Designing a minibinder against a Chloroflexota DUF664 domain-containing protein

Target sequence: MVYEAESGQRRWLLKAVRESSGELFSQFQGVNETALRWRPARGEWCLKEVAAHLRDAELLYQRQIELIVREPEPRLPHEPIDVLPSENDYRDEPLQRLLQEYEEAREETVWLLRMLGEDEWQRCGLHPYRGRISLYDIARELHEHDLEHLYQARRLRESLLARR

Starting binder: MRVTQLSKNEFLVEFEYEDKNGKKRKRTVLYETNDPDITMEDVAFDVEYYASHLKYIEKFGKGSFEEISGNKNKRIRVIEEE

In silico complex, binder last:
């Protein structure tokens, strides 16, 4: 029996962003406070800074999605979020609060995207650097962004083990 | 992607993925499961999810479907790479 599957469908994207965020969430479990705050080198992030970034990025993605739903081709908000963790004392925020906010935000993102139909998923906004992007593009980016930080977090955890 | 059921528990899956350099590659894997309710769509999802990790696994230098899924009831074995 043979089955041919198309890639990148809404159903796949919705399931994938839940799976990748879950994998990412697991990277923060069982890590003590000293390890969470450890930066492997100048200009690199600690695990707590990765968690803070995930939370802030998710909120930005939510604003982009909401605008696309409400307006035809809106100008999309964007921020250089990757500057915030190294500039601020995110290491002073409790990890459990960062993760709870991230998890709750992702759940809302998935809920919103799941309630939308194909017509809405085809709708676009105007991103200053990425150009005209659809909800498909944002969902795809959500998944890839999770994976980028998943492997960053795994690398950090591996460096912590090697450091000892 | 193309899923071919070989037996109740075995599926041959041919798919494309993106390598660490952005180049499209092809891979064939054997997907094995002891789940009696597995569907062809389930297999396709699992393999596409595995495929999405491959460029990062190459950059990181290790990783496997078992580590990705955390599920010992499913296995992916590479049969052929291009």
């Amino acid at each position: 029996m043979v089955y041919e599957a198309e890639s990148g469908q809404r159903r796949w994207l919705l399931k994938a962003v839940r799976e990748s965020s879950g994998e990412l969430f697991s990277q923060f479990q069982g890590v003590n406070e000293t390890a969470l705050r450890w930066r492997p080198a100048r200009g690199e992030w600690c695990l707590k800074e990765v968690a803070a970034h995930l939370r802030d990025a998710e909120l930005l993605y939510q604003r982009q999605i909401e605008l696309i739903v409400r307006e035809p081709e809106p100008r999309l908000p964007h921020e250089p979020i990757d500057v915030l963790p190294s500039e601020n004392d995110y290491r002073d925020e409790p990890l459990q609060r960062l993760l709870q906010e991230y998890e709750e935000a992702r759940e809302e993102t998935v809920w919103l995207l799941r309630m939308l139909g194909e017509d809405e998923w085809q709708r676009c906004g105007l991103h200053p650097y990425r150009g005209r992007i659809s909800l498909y593009d944002i969902a795809r980016e959500l998944h890839e962004h999770d994976l980028e930080h998943l492997y960053q977090a795994r690398r950090l955890r591996e460096s912590l083990l090697a450091r000892r | 992607m193309r899923v071919t059921q070989l037996s109740k528990n075995e599926f041959l899956v041919e798919f494309e993925y993106e390598d660490k350099n952005g180049k499209k590659r092809k891979r064939t894997v054997l997907y094995e499961t002891n789940d009696p309710d597995i569907t062809m769509e389930d297999v396709a999802f699992d393999v596409e999810y595995y495929a999405s990790h491959l460029k990062y696994i190459e950059k990181f230098g290790k990783g496997s479907f078992e580590e990705i899924s955390g599920n010992k009831n499913k296995r992916i074995r590479v049969i052929e790479e291009e």

All structures here are computed, and every statement about binding is a prediction drawn from them, not a measurement.

Round 1. The binder variant with Ser52 to Phe shows far poorer predicted binding. Ser52, in the first helix, hydrogen-bonds to target His143 and lies against target Trp12. Phe keeps only packing with His143, and binder Glu48 and Tyr49 also lose interactions with Trp12. The site probably suits a small polar group better than a bulky ring. The starting design remains the incumbent, the best so far.

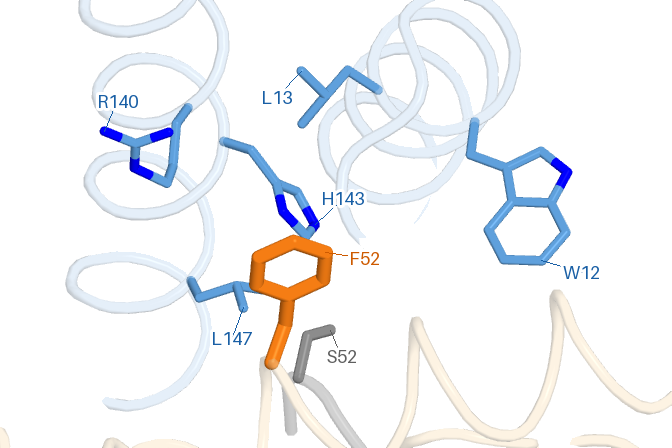
Ser52 to Phe near target Trp12 and His143, with the old side chain gray, the new one orange and target residues blue. The close-ups each come from a single predicted structure, whose polar contacts are dashed; a bond that most other predictions lack is treated as absent in the text.

Round 2. Per the model, Tyr56 to Lys probably impairs recognition of the target severely. This helical tyrosine rests against target Leu147, Glu148 and Tyr151. The variant cannot be placed reliably, so its contacts are unknown, but a flexible, charged chain is plausibly a poor replacement for a broad ring. The incumbent stays.

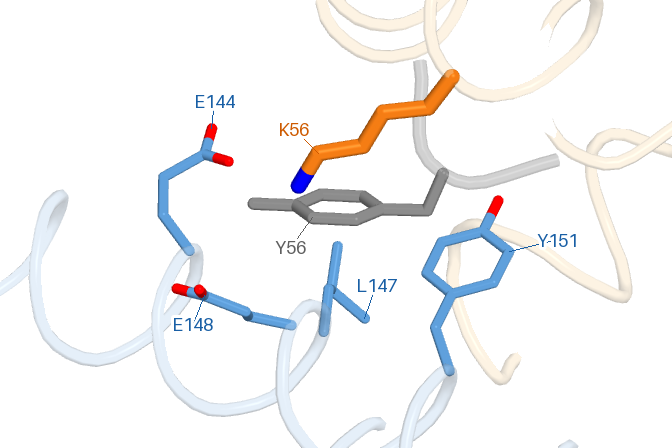
Tyr56 to Lys beside target Leu147, Glu148 and Tyr151.

Round 3. The binder carrying Gln5 to Met, Phe45 to Leu and His53 to Phe is predicted to grip the target far less tightly. In the incumbent, Gln5 pairs through its backbone with target Met1. Helical Phe45 covers target Trp12, Lys15, Ala16 and Glu19, while His53 hydrogen-bonds to target Glu23, which Phe cannot do. No dependable pose emerges, and blame cannot be apportioned. All three are dropped.

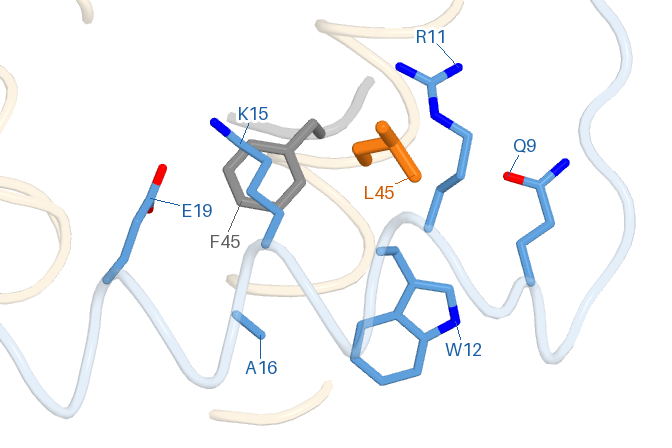
Phe45 to Leu near target Trp12, Lys15, Ala16 and Glu19.

Round 4. Glu48 to Lys with Ile57 to Tyr, both in the binder's first helix, is expected to lower affinity. Glu48 hydrogen-bonds to target Trp12 and the backbone of target Gly8; Lys retains only packing against Trp12. Position 57 meets target Tyr151 either way. Replacing a hydrogen-bond acceptor with a donor is a plausible cause, though it is not tested alone. Neither substitution is kept.

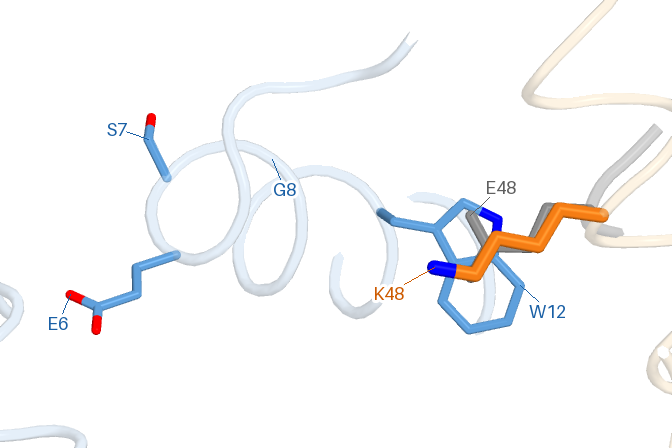
Glu48 to Lys beside target Ser7, Gly8 and Trp12.

Round 5. With Glu14 to Pro, Ile68 to Glu and Ser69 to Ile, the binder's modelled hold loosens. Position 14, in the second strand, has no lasting target contact, and loop positions 68 and 69 at most graze the target. Yet binder Glu48 loses its hydrogen bonds to target Gly8 and Trp12. Proline may disturb the strand, but the local contacts do not explain the result. The incumbent stands.

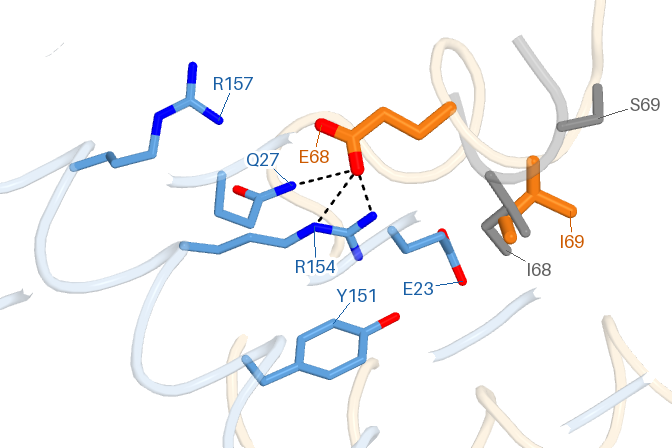
Ile68 to Glu and Ser69 to Ile near target Glu23, Tyr151 and Arg154.

Round 6. The variant with Glu41 to Leu, Phe60 to Leu and Ile68 to Leu shows much poorer predicted binding. In the helix, Leu41 still meets target Tyr3 but forfeits a salt bridge to target Arg11. Phe60 lies against target Tyr151, Arg154 and Arg155, whereas Leu60 finds no stable contact. Position 68 remains marginal. The lost aromatic surface is one suspect, and the set is discarded.

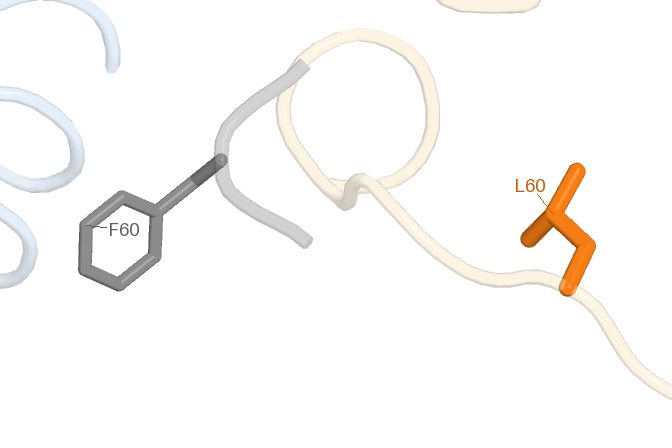
Phe60 to Leu, with the old binder laid onto the new pose and no target residue close enough to draw.

Round 7. Per the model, Thr4 to Gln probably leaves recognition about intact. Both side chains touch target Val2 from the binder's first strand. That strand pairs with the target through backbone hydrogen bonds, which may explain the tolerance. The incumbent keeps Thr4.

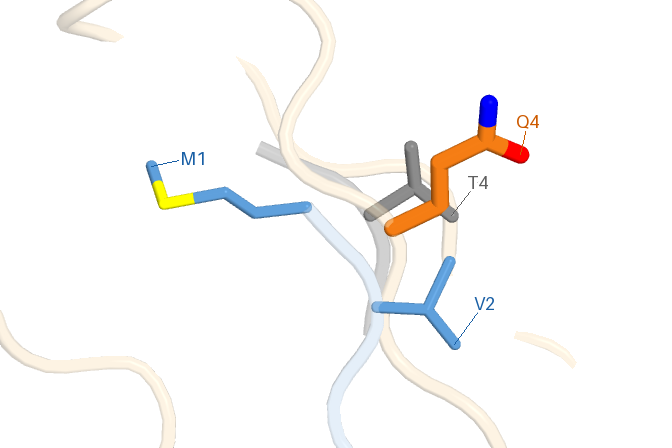
Thr4 to Gln beside target Met1 and Val2.

Round 8. The form with Glu10 to Thr, Ile57 to Gln and Lys62 to Leu is predicted to grip more tightly. Strand position 10 stays off the interface, and Gln57 preserves contact with target Tyr151. In the loop, Leu62 trades a salt bridge with target Glu158 for packing against Tyr151. Binder Lys59 gains a salt bridge to target Glu148, and Phe60 shifts its contacts. Better nonpolar cover of Tyr151 may help, but credit belongs to the set, which becomes the incumbent.

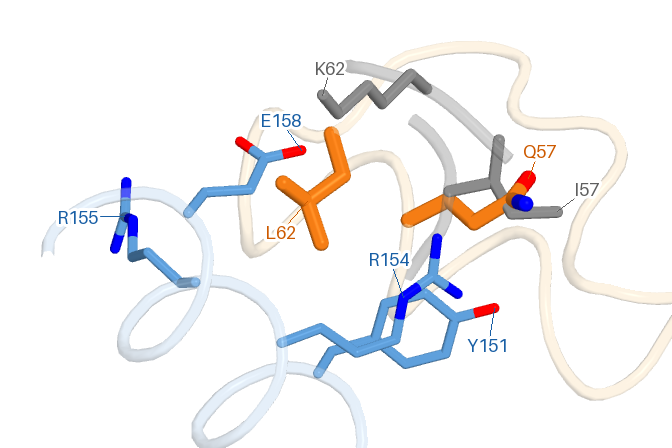
Lys62 to Leu and Ile57 to Gln near target Tyr151, Arg154, Arg155 and Glu158.

Round 9. Glu41 to Ile with Tyr50 to Met, both in the binder's first helix, is expected to raise affinity. Glu41 has already lost its salt bridge in the incumbent and only touches target Tyr3, a role that nonpolar Ile plausibly suits. Position 50 has no persistent target contact before or after. Binder Phe60 and Leu62 gain packing against target Arg155. Both substitutions are carried forward, their separate effects unknown.

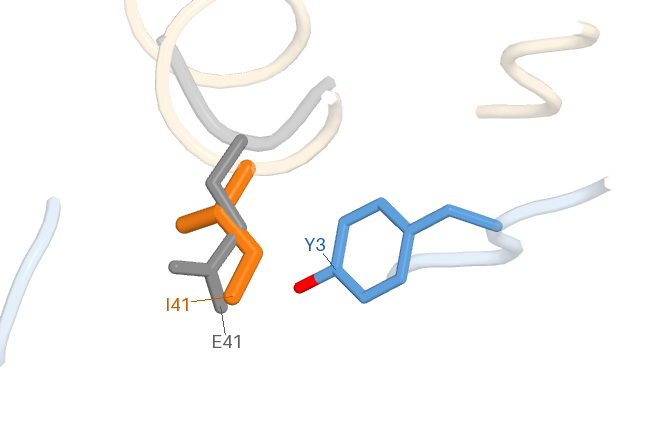
Glu41 to Ile beside target Tyr3.

Round 10. With Gly63 to Pro, the computed hold on the target loosens. This loop glycine only brushes target Arg154, and Pro only brushes target Glu158. However, binder Phe60 loses its packing with target Arg155, and binder Glu67 its salt bridge to Arg154. Proline's restricted backbone may reshape the loop, so Gly63 stays.

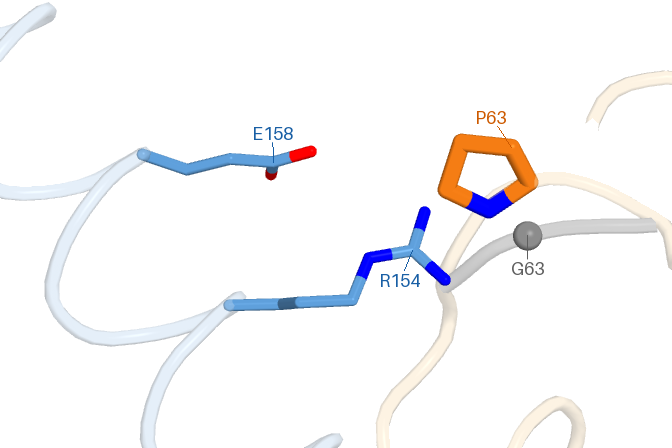
Gly63 to Pro near target Arg154 and Glu158.

Round 11. The variant with Glu48 to Phe, Tyr49 to Phe and Leu62 to Phe shows poorer predicted binding. Phe48 gives up the hydrogen bond to target Gly8. Without the hydroxyl, helical position 49 loses its bonds to target Glu23 and the backbone of target Ser20, and it also leaves target Trp12. Phe62 extends its packing to target Glu158. The added nonpolar contact apparently fails to repay the lost hydrogen bonds, and the incumbent stays.

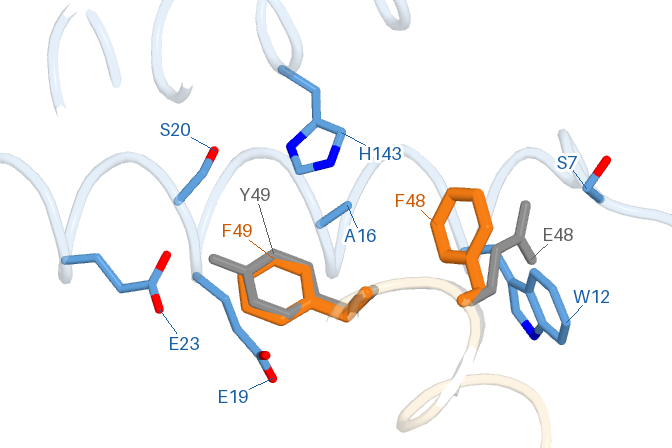
Tyr49 to Phe and Glu48 to Phe near target Ser7, Trp12, Ser20 and Glu23.

Round 12. Per the model, Met40 to Tyr with Phe60 to Gln probably impairs recognition. Met40, in the helix, rests on target Met1, Val2 and Tyr3, while Tyr scarcely reaches Met1. Gln60 keeps target Tyr151 and has a backbone hydrogen bond to target Arg155, but loses Phe's packing with that arginine and with target Glu148 and Gln152. Either loss could matter, and neither substitution is kept.

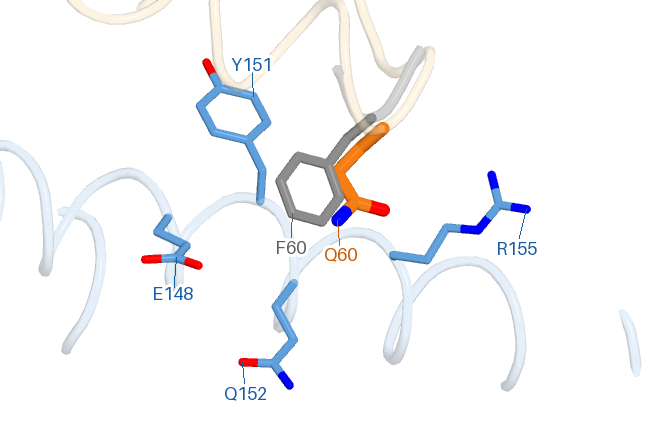
Phe60 to Gln among target Glu148, Tyr151, Gln152 and Arg155.

Round 13. The Ser69 to Gly form is predicted to grip the target more tightly. Neither residue does more than graze the target from this loop. However, binder Gly70 gains a backbone hydrogen bond to target Glu19, and Leu62 reaches target Glu158. Glycine's flexibility may let the loop settle closer. This variant becomes the incumbent.

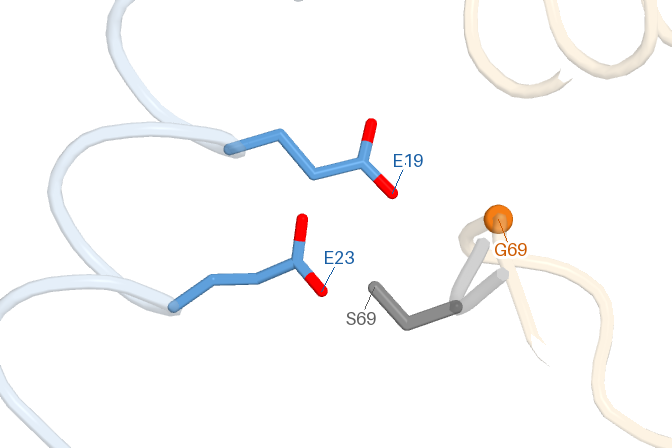
Ser69 to Gly near target Glu19 and Glu23.

Round 14. Met1 to Tyr, Leu62 to Lys and Gly63 to Tyr in the binder are together expected to lower affinity sharply. Tyr1 keeps the strand's backbone bond to target Ala5 and adds contact with target Ser7. Lys62 exchanges broad packing for a salt bridge to target Glu158, and Tyr63 engages target Tyr151, Arg154 and Glu158. Meanwhile, binder Lys59 and Phe60 lose contact with target Glu148. New loop contacts may come at the expense of the helix's fit. The incumbent stands.

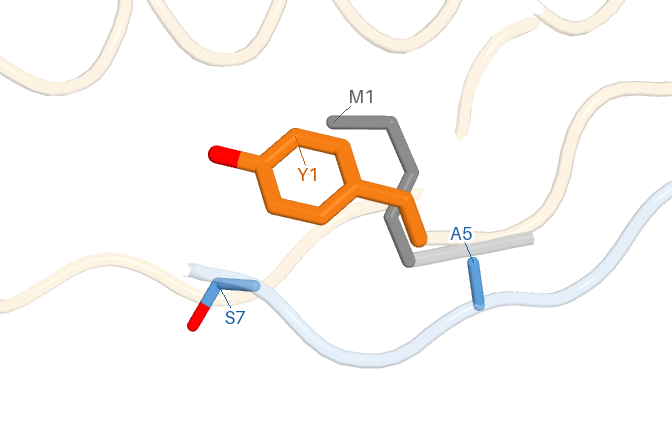
Met1 to Tyr beside target Ala5 and Ser7.

Round 15. With Met40 to Lys, His53 to Asn and Gln57 to Phe, the predicted hold loosens greatly. In the incumbent's helix, Met40 covers the target's first residues, His53 hydrogen-bonds to target Glu23 and Tyr151, and Gln57 also bonds to Tyr151. The variant's placement is too uncertain to read contacts from. As in round 3, His53 is replaced, though again not alone. All three are dropped.

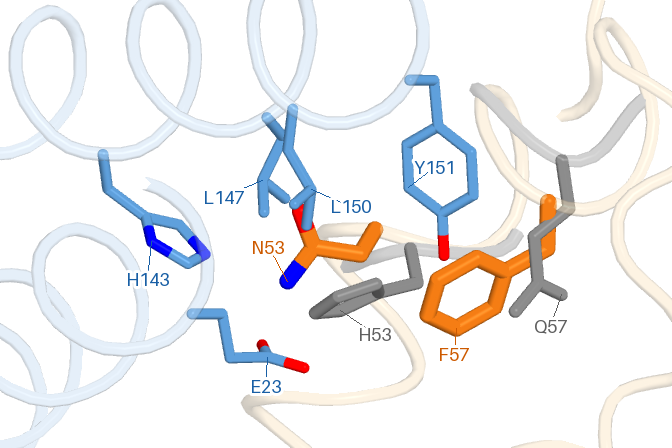
His53 to Asn and Gln57 to Phe near target Glu23, Leu147 and Tyr151, with the variant laid onto the earlier design's pose.

Round 16. The variant with Thr4 to Trp, Gln57 to Ile and Gly70 to Tyr shows essentially unchanged predicted binding. Trp4 still touches target Val2, and Ile57 keeps packing with target Tyr151 but cannot hydrogen-bond to it. In the loop, Tyr70 replaces a backbone bond to target Glu19 with packing against target Lys15 and Glu19. Gains and losses may cancel, and the incumbent is retained.

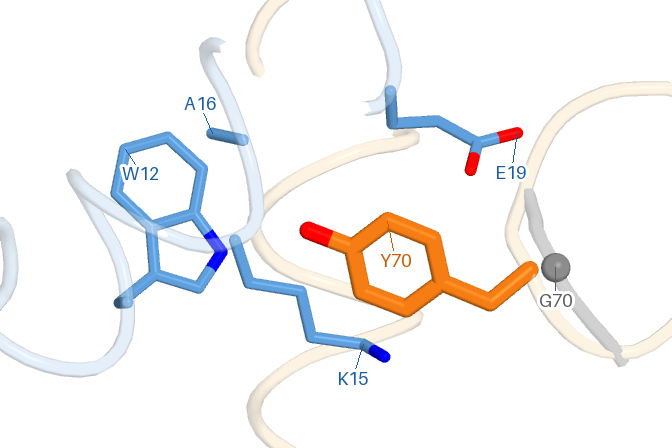
Gly70 to Tyr near target Lys15 and Glu19.

Round 17. Per the model, Phe60 to Leu probably impairs recognition severely. Phe spans target Glu148, Tyr151, Gln152 and Arg155; Leu reaches only Tyr151, and binder Lys59 loses its salt bridge to Glu148. Tested alone here, the substitution suggests that hydrophobicity is insufficient and the ring's breadth matters, consistent with rounds 6 and 12. Phe60 stays.

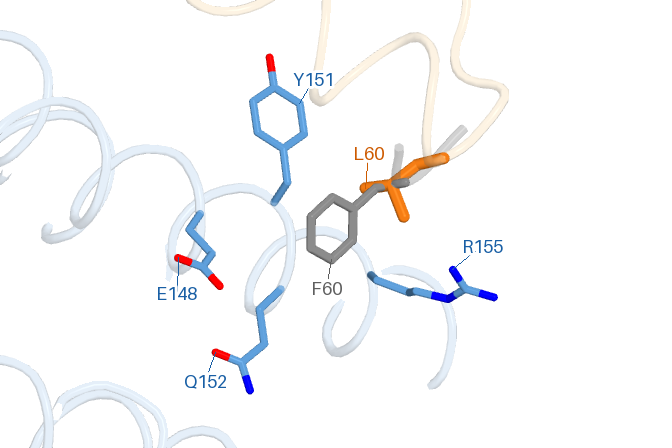
Phe60 to Leu among target Glu148, Tyr151, Gln152 and Arg155.

The best design is the incumbent from round 13, predicted to bind far better than the start, with a confidently modelled interface. It carries Glu10 to Thr, Glu41 to Ile, Tyr50 to Met, Ile57 to Gln, Lys62 to Leu and Ser69 to Gly.

Final binder: MRVTQLSKNTFLVEFEYEDKNGKKRKRTVLYETNDPDITMIDVAFDVEYMASHLKYQEKFGLGSFEEIGGNKNKRIRVIEEE

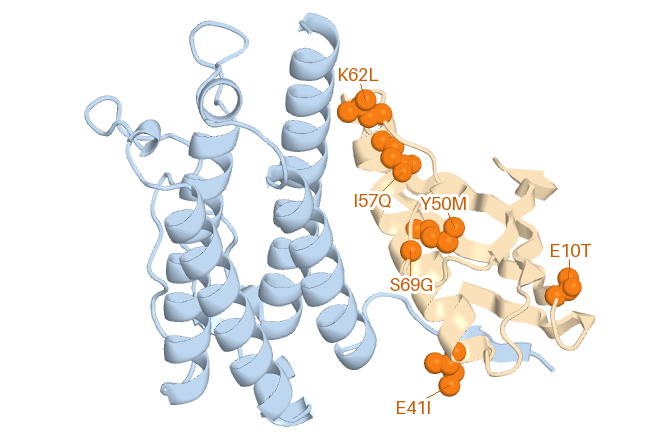
The final complex, with the target pale blue, the binder pale orange and side chains that differ from the start as orange spheres.

The predictions favor a binder that pairs its first strand with target residues 1 to 5 and lays a helix across the target's helices. Single substitutions give the clearest guidance: keep aromatic Tyr56 and Phe60 around target Tyr151, small polar Ser52 at target His143, and glycines at loop positions 63 and 69. Position 4 is tolerant.

Combined substitutions suggest, less firmly, nonpolar Met40 and Ile41 over target Tyr3, Phe45 against target Trp12, and Leu62 beside target Tyr151. They also favor hydrogen-bonding side chains: Glu48 toward target Gly8, and Tyr49 and His53 toward target Glu23. The predictions argue against bulk at 52, lysine at 56, a smaller side chain at 60, proline at 63, and trading those hydrogen bonds for extra nonpolar surface.